Designing a minibinder for the BP74 N-terminal domain-containing protein

The target is a bacterial BP74 N-terminal domain-containing protein.

Target sequence: MRGLRHMLLAMAAAAFLSGCPCNDTVYFLVSELKTTHGDSYILPLTDPDDIAAARAIAADPGEATARIVVATIGKCADCKYINRDLLQGGRKWSWCVTGFEAFAENTIEIYDGWPTFVEDDVDGWIENTNGVIGFWSYTVTRELTPWEVLSGRLAD

Starting binder sequence: GPGWNIPIRLDMEFEDGKTLQVNVYSTKAEPDYKELLRMLADFLQANKKPDQKIKLAILRIFDKDGNVIFEKEAENITIADLIEIIRKLAQ

Modelled complex:
Amino acid sequence: MRGLRHMLLAMAAAAFLSGCPCNDTVYFLVSELKTTHGDSYILPLTDPDDIAAARAIAADPGEATARIVVATIGKCADCKYINRDLLQGGRKWSWCVTGFEAFAENTIEIYDGWPTFVEDDVDGWIENTNGVIGFWSYTVTRELTPWEVLSGRLAD
Amino acid sequence: GPGWNIPIRLDMEFEDGKTLQVNVYSTKAEPDYKELLRMLADFLQANKKPDQKIKLAILRIFDKDGNVIFEKEAENITIADLIEIIRKLAQ
């Protein structure tokens, strides 16, 4: 298996800082089941059970399978990847997922939270929620290749 | 789609004039409202100081079609008072 080629550029930076062995992070697009805002973010997963769950959600994107992604965010200095809105041109977010909590049926958010709302006041979001996200109508919609994450562009 | 709802909304204005809206979301068309109310109470307990004073709080519960099926307004209470009100509704 030779999957490291696409990971080498990202892993070279991480591996230099963290030291090998290489970590098999799988990245997912989190976006709306029913488009309202049109933005998205990148979810990194390392736990095999979480990866399997995310793949199952992405493979059958319907209301019976879709789950809210509950996670914790941090600011750029705490980020181990570049978080981007791949649906709206790959613009960088100033926040990223630093911890995954669960795929959930129920969540609680301040206001009508979505990725752009968080970007408008990341500090305010963190202050009011301890950095927890669980955006309404957002779910795992696509597994991302290492190239898509690295390039900031969706392959189609 | 149907089943992805905002069954509960809490609007608050604090004494300093700042506002906060908290929404409880569900992927279910017919969620367990008592469970969701407990989630809201737990959120407030974890993220707000119990003696913080609220000038006005409005709690709304919605059915699957977006109709308000319950509304409660409270004035000049603390976060702790609000948590108690919500936990009582959740029983």

All structures and binding outcomes here are computational predictions, and none has been measured.

What is the expected effect on binding of the substitutions E35L+F43D in the starting binder?

Result: Binding is predicted to weaken, so the starting design stays. In the binder's first helix, F43 rests against target I108 and I110, whereas D43 reaches only I108. Position 35 just grazes target N106 either way. A carboxylate probably suits these hydrophobic isoleucines poorly, though the substitutions are not tested separately.

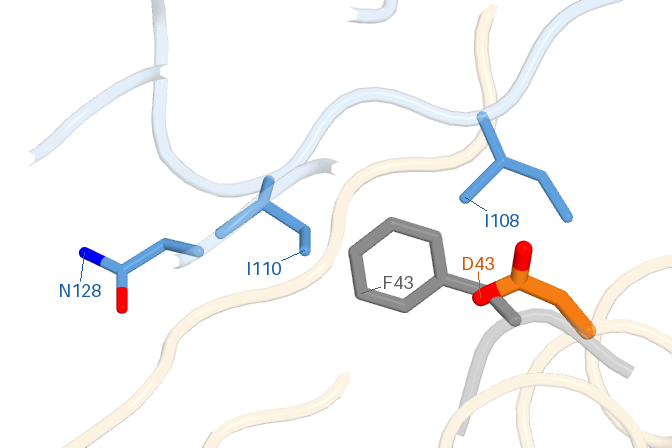
Binder F43D beside target I108, I110 and N128, with the old side chain gray, the new one orange and target residues blue. These views use one predicted model apiece and draw its polar contacts as dashes; the description keeps to bonds found in a majority of the models.

Would the N23D variant be expected to bind less well than the best design so far?

Result: Yes, far less well in the prediction. On the binder's second strand, N23 pairs with the backbone of target E109 and also hydrogen-bonds to that of Y111. The variant cannot be placed reliably on the target. Aspartate lacks asparagine's side-chain hydrogen-bond donor and may be repelled by target E109 and D112.

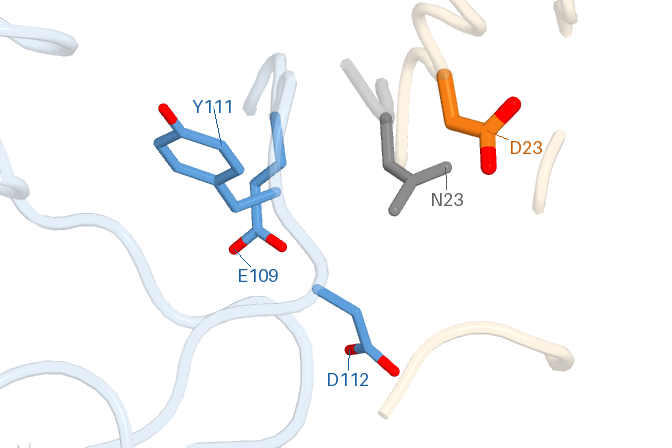
Binder N23D with target E109, Y111 and D112.

Is V24I+E35S worth making in the binder?

Result: Probably not; binding is predicted to fall. Binder V24, on the second strand, sits against target I108, while E35 only brushes target N106. The variant has no dependable bound model. The larger isoleucine might crowd the strand pairing, but E35S could also contribute.

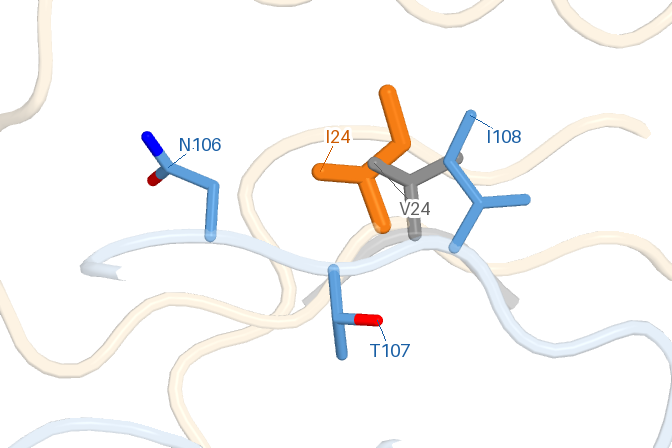
Binder V24I with target N106, T107 and I108.

Does the Q21E+L36K variant improve predicted binding?

Result: No, it is a large predicted regression. Binder Q21 lies against target Y111 and pairs with its backbone, while L36 in the first helix contacts target N106. The substitutions put charges at these previously neutral sites, but the variant's placement is too uncertain to show whether either is responsible.

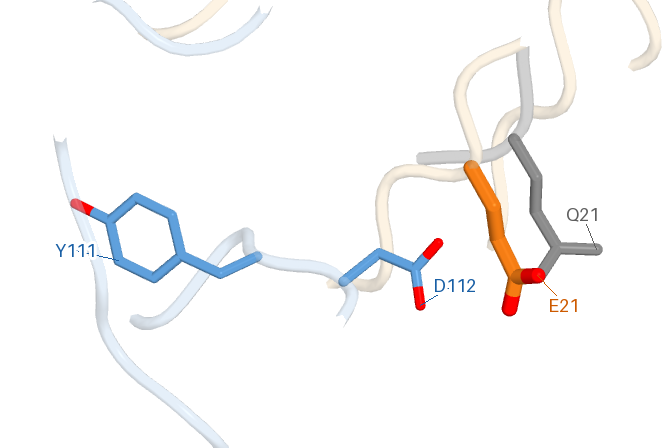
Binder Q21E with target Y111 and D112.

Does Q52E weaken or strengthen the binder's modelled grip?

Result: Neither; the predicted grip is essentially unchanged, and the starting design is kept. This binder loop position makes no lasting target contact with either side chain. A hydrogen bond from binder K48 to target N128 disappears without evident cost.

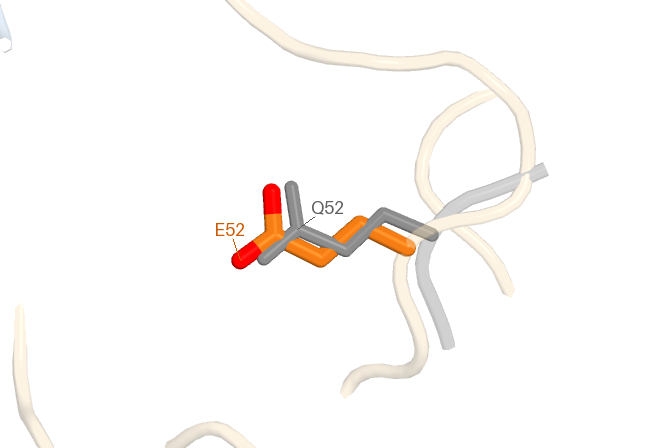
Binder Q52E, with no target residue near enough to draw.

What binding outcome is expected for W4F+V22F?

Result: Probably diminished binding. Binder W4, in a loop, nestles among target L33, A66, R67, I68, W136 and S137, while V22 on the second strand skims target I108, E109 and I110. No trustworthy complex emerges for the variant, so a smaller ring at position 4 and crowding at position 22 remain possible explanations.

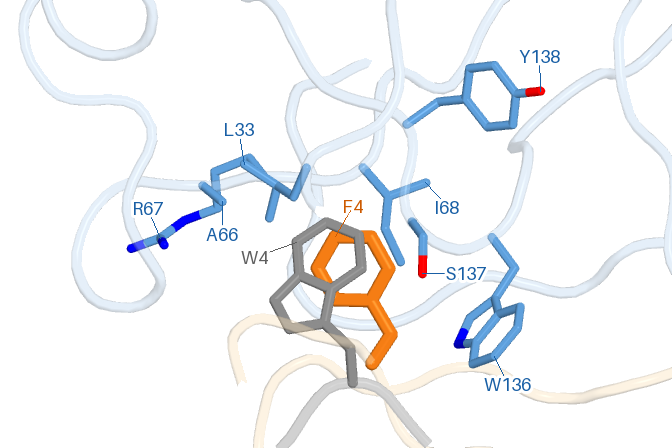
Binder W4F with target L33, A66, R67, I68, W136, S137 and Y138.

Would the M39L variant bind less well than the best design so far?

Result: Yes, it is predicted to bind less well. Binder M39 extends from the first helix to target N106 and T107. The variant's contacts cannot be established, but branched leucine may fit this surface less readily than the longer, flexible methionine.

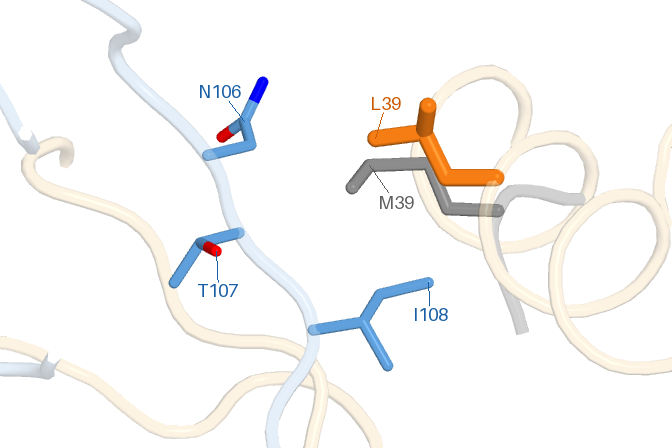
Binder M39L with target N106, T107 and I108.

Is T27K a worthwhile substitution?

Result: Probably, yes. A large gain in binding is predicted, and this variant becomes the best design so far. Binder T27, in the loop after the second strand, contacts target I68 and E105. K27 keeps the backbone pairing with E105, extends to target A66 and W136, and hydrogen-bonds to the backbones of target T65 and W136. Binder N5 also meets target W136, while W4 withdraws from target L33, A66 and I68. Lysine probably helps because its long hydrocarbon stem lies along the surface and delivers an amino group to backbone carbonyls.

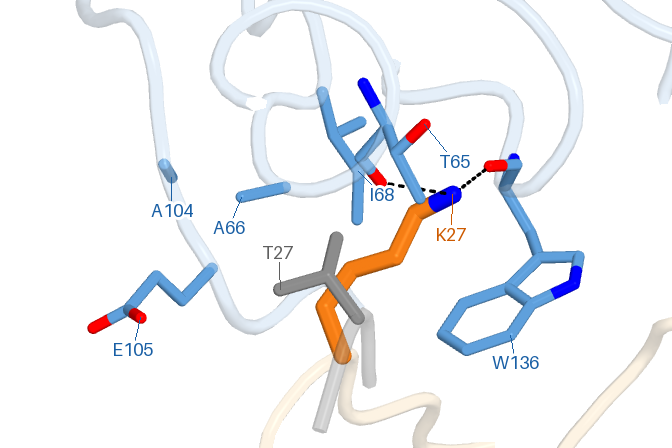
Binder T27K with target T65, A66, I68, E105 and W136.

Does L40P+F43W represent an improvement in binding?

Result: No, a large regression is predicted. In the binder's first helix, L40 leans on target I108, which P40 hardly reaches. Binder W43 retains contact with I108 but trades target T129 for I110. Proline lacks the backbone hydrogen-bond donor that a helix relies on and may distort it, although tryptophan's bulk could also matter.

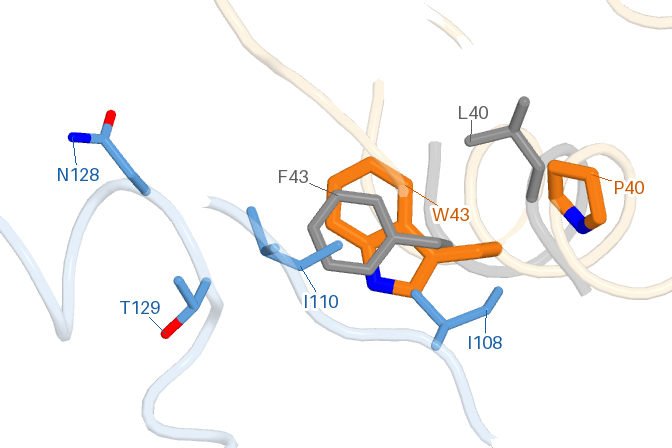
Binder L40P+F43W with target I108, I110, N128 and T129.

What is the expected binding outcome of N5V+Q21E?

Result: Probably greatly diminished binding. Binder loop residue N5 touches target W136, whereas V5 has no persistent partner, and binder K27 loses contact with target A66. Binder E21 preserves the backbone pairing and packing with target Y111. The contacts point tentatively toward N5V, but do not isolate its effect.

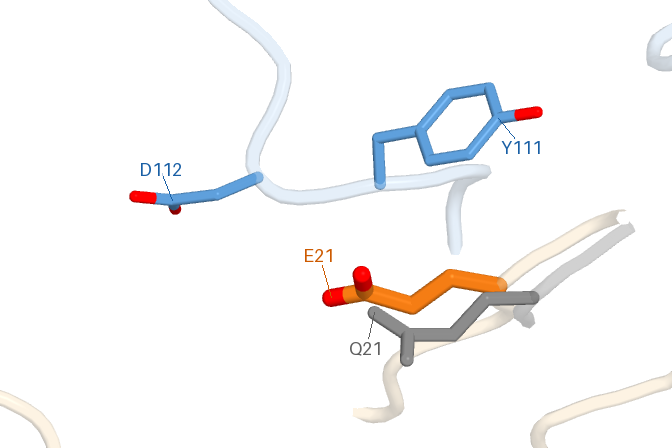
Binder Q21E beside target Y111 and D112.

Would the Y25D variant be expected to bind less well than the best design so far?

Result: Yes, much weaker binding is predicted. On the second strand, binder Y25 lies against target T107, E109 and W136 and hydrogen-bonds to target D112 and the Y111 backbone. D25 keeps the packing partners and the backbone pairing with T107, but loses the bonds to D112 and Y111. It also puts a negative charge near target E109, so repulsion probably compounds the loss of reach.

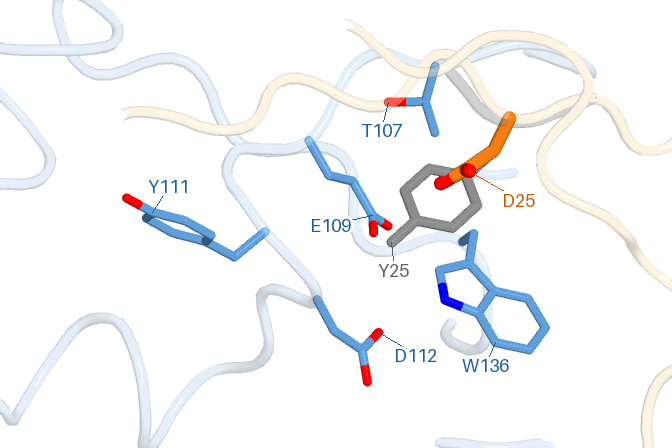
Binder Y25D with target T107, E109, Y111, D112 and W136.

Is I6M+Q21E worth making?

Result: Probably, yes. A gain in binding is predicted, and these substitutions join T27K in the best design so far. Binder loop position 6 has no stable target contact before or after, and E21 engages target Y111 as Q21 does. Target I108 gains contact with binder M39 and loses it with V22 and L40. The contacts do not clearly explain the gain. Q21E also appears in variants that fare much worse, so its own contribution is unresolved.

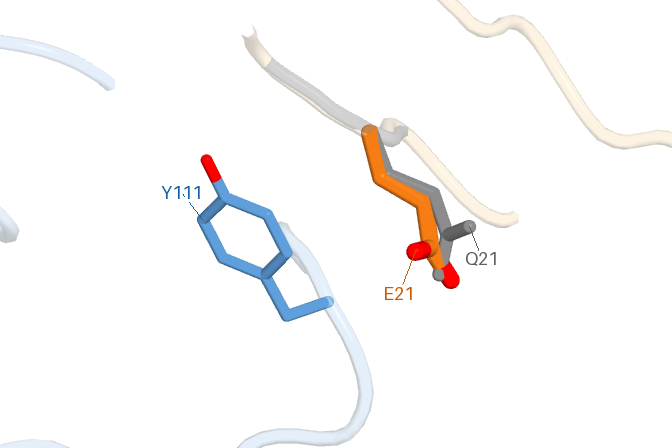
Binder Q21E with target Y111.

Does the L56K variant improve binding to the target?

Result: No; predicted binding is about the same, and the substitution is not carried forward. Position 56, on the binder's third strand, has no sustained target contact as leucine or lysine, which probably explains its tolerance.

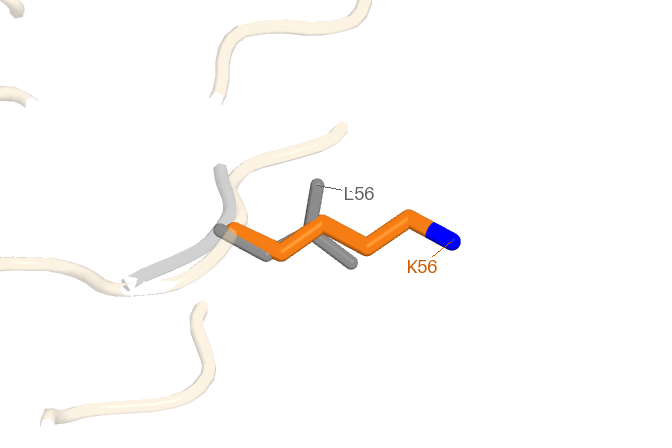
Binder L56K, with no target residue close enough to show.

Does K27D weaken or strengthen the modelled grip on the target?

Result: It is predicted to weaken it. Binder D27 keeps the backbone pairing with target E105 but gives up lysine's contacts with target A66, I68 and W136. Its negative charge also sits close to that of E105. This supports the inference that the site favors a long, positive side chain.

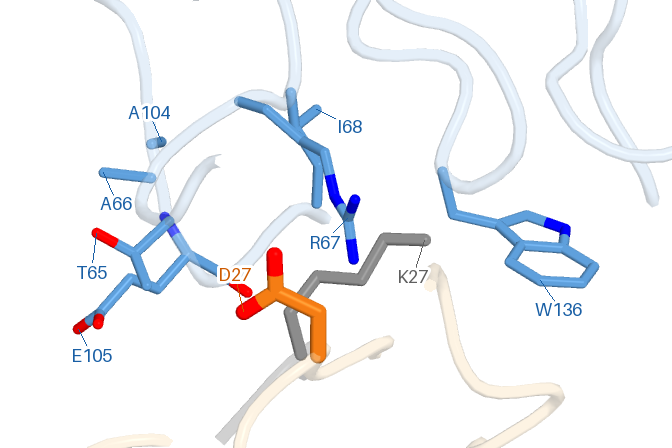
Binder K27D with target A66, I68, E105 and W136.

What is the expected effect of K28S+E75K on binding?

Result: Probably a large loss. Binder loop residue K28 rests on target E105, while S28 makes no steady contact. Neighboring binder K27 also rearranges, losing its packing against target A66 and I68. Position 75, on the binder's fourth strand, has no regular target partner either way, but its charge reversal could act indirectly.

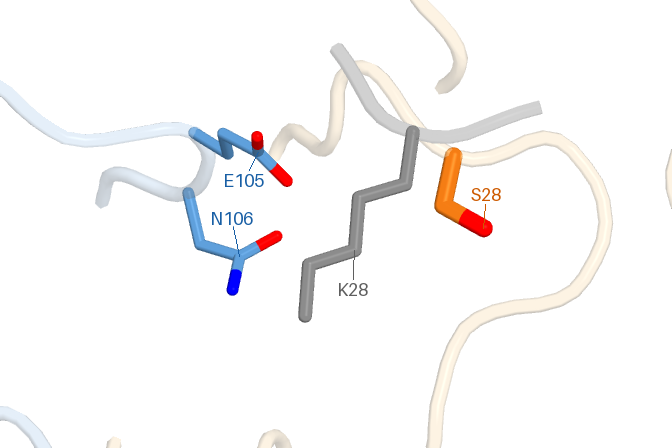
Binder K28S with target E105 and N106.

Would W4F+K28S bind less well than the best design so far?

Result: Yes, weaker binding is predicted. Binder W4 has no lasting target contact in this design, and F4 only grazes target W136. Binder S28 scarcely reaches target E105, against which K28 lies. A repeated decline with K28S suggests that lysine is useful here, although that substitution is never tested alone.

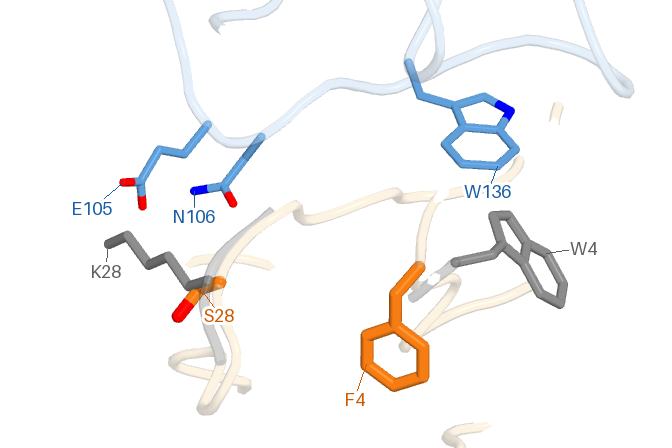
Binder W4F+K28S with target E105, N106 and W136.

Is N23H+V24M worth introducing?

Result: Probably not; binding is predicted to fall. Binder H23 preserves the hydrogen bonds to target E109 and Y111 and adds packing against Y111, while M24 still meets target I108. However, binder K27 no longer packs against target W136, nor binder M39 against target T107. Larger side chains on this strand may disturb the neighboring fit.

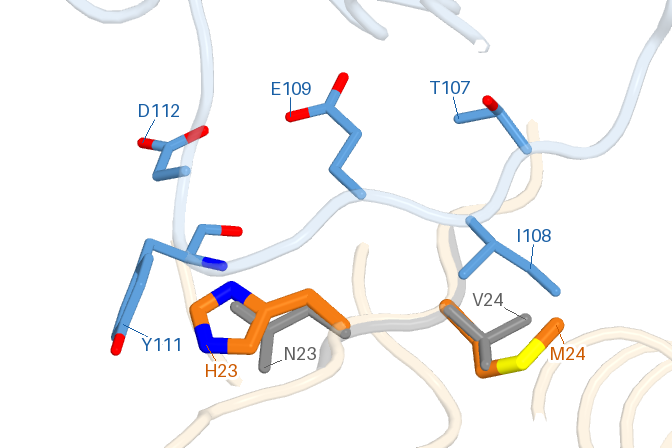
Binder N23H+V24M with target T107, I108, E109, Y111 and D112.

Does the Y25A+K28L variant represent an improvement in binding?

Result: No, the prediction is a large regression. Binder A25 retains the backbone pairing with target T107 and contact with W136, but loses tyrosine's packing against target T107 and E109 and its hydrogen bond to D112. Binder L28 still touches target E105, though without a complementary charge. Either loss could contribute.

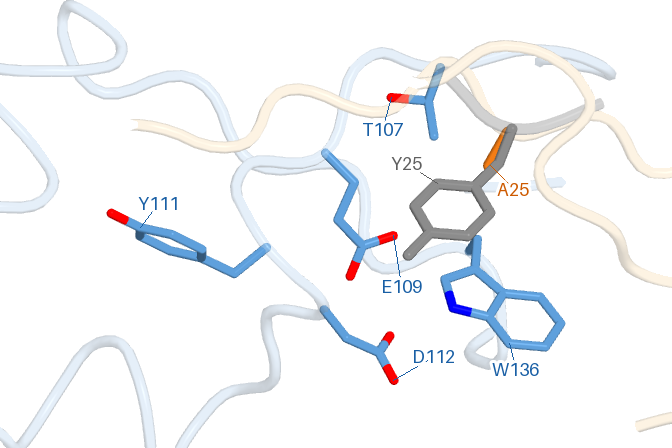
Binder Y25A with target T107, E109, Y111, D112 and W136.

The best design overall carries I6M+Q21E+T27K. Its interface is modelled with confidence, and it is predicted to bind far better than the starting design.

Final binder sequence: GPGWNMPIRLDMEFEDGKTLEVNVYSKKAEPDYKELLRMLADFLQANKKPDQKIKLAILRIFDKDGNVIFEKEAENITIADLIEIIRKLAQ

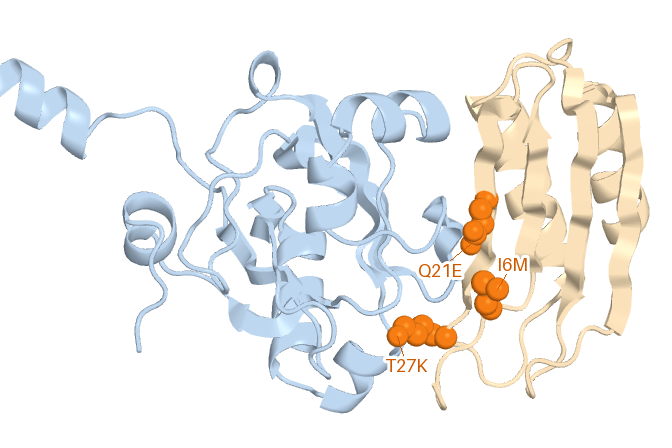
The whole final complex, with the target pale blue, the binder pale orange and the side chains changed by I6M+Q21E+T27K as orange spheres.

The predictions favor a binder whose second strand and following loop run alongside the target, with binder positions 21, 23, 25 and 27 pairing with the backbones of target Y111, E109, T107 and E105. The clearest side-chain preference is lysine at binder position 27, long enough to reach target A66, I68 and W136. Also favored in the binder are a neutral amide at 23, a tyrosine at 25 that reaches target D112, and probably a compact valine at 24 and a lysine at 28 beside target E105.

In the binder's first helix, the predictions prefer flexible methionine to leucine at 39, against target N106, T107 and I108. Paired substitutions suggest keeping binder L36, L40 and F43 as well. Binder M6 and E21 are favored together, for unclear reasons, while positions 52 and 56 tolerate the charges tried. The predictions argue against aspartate at binder positions 23, 25 and 27, near the target's acidic E105, E109 and D112, and, less certainly, against a charge at 43, proline in the first helix and extra bulk at 22 through 24.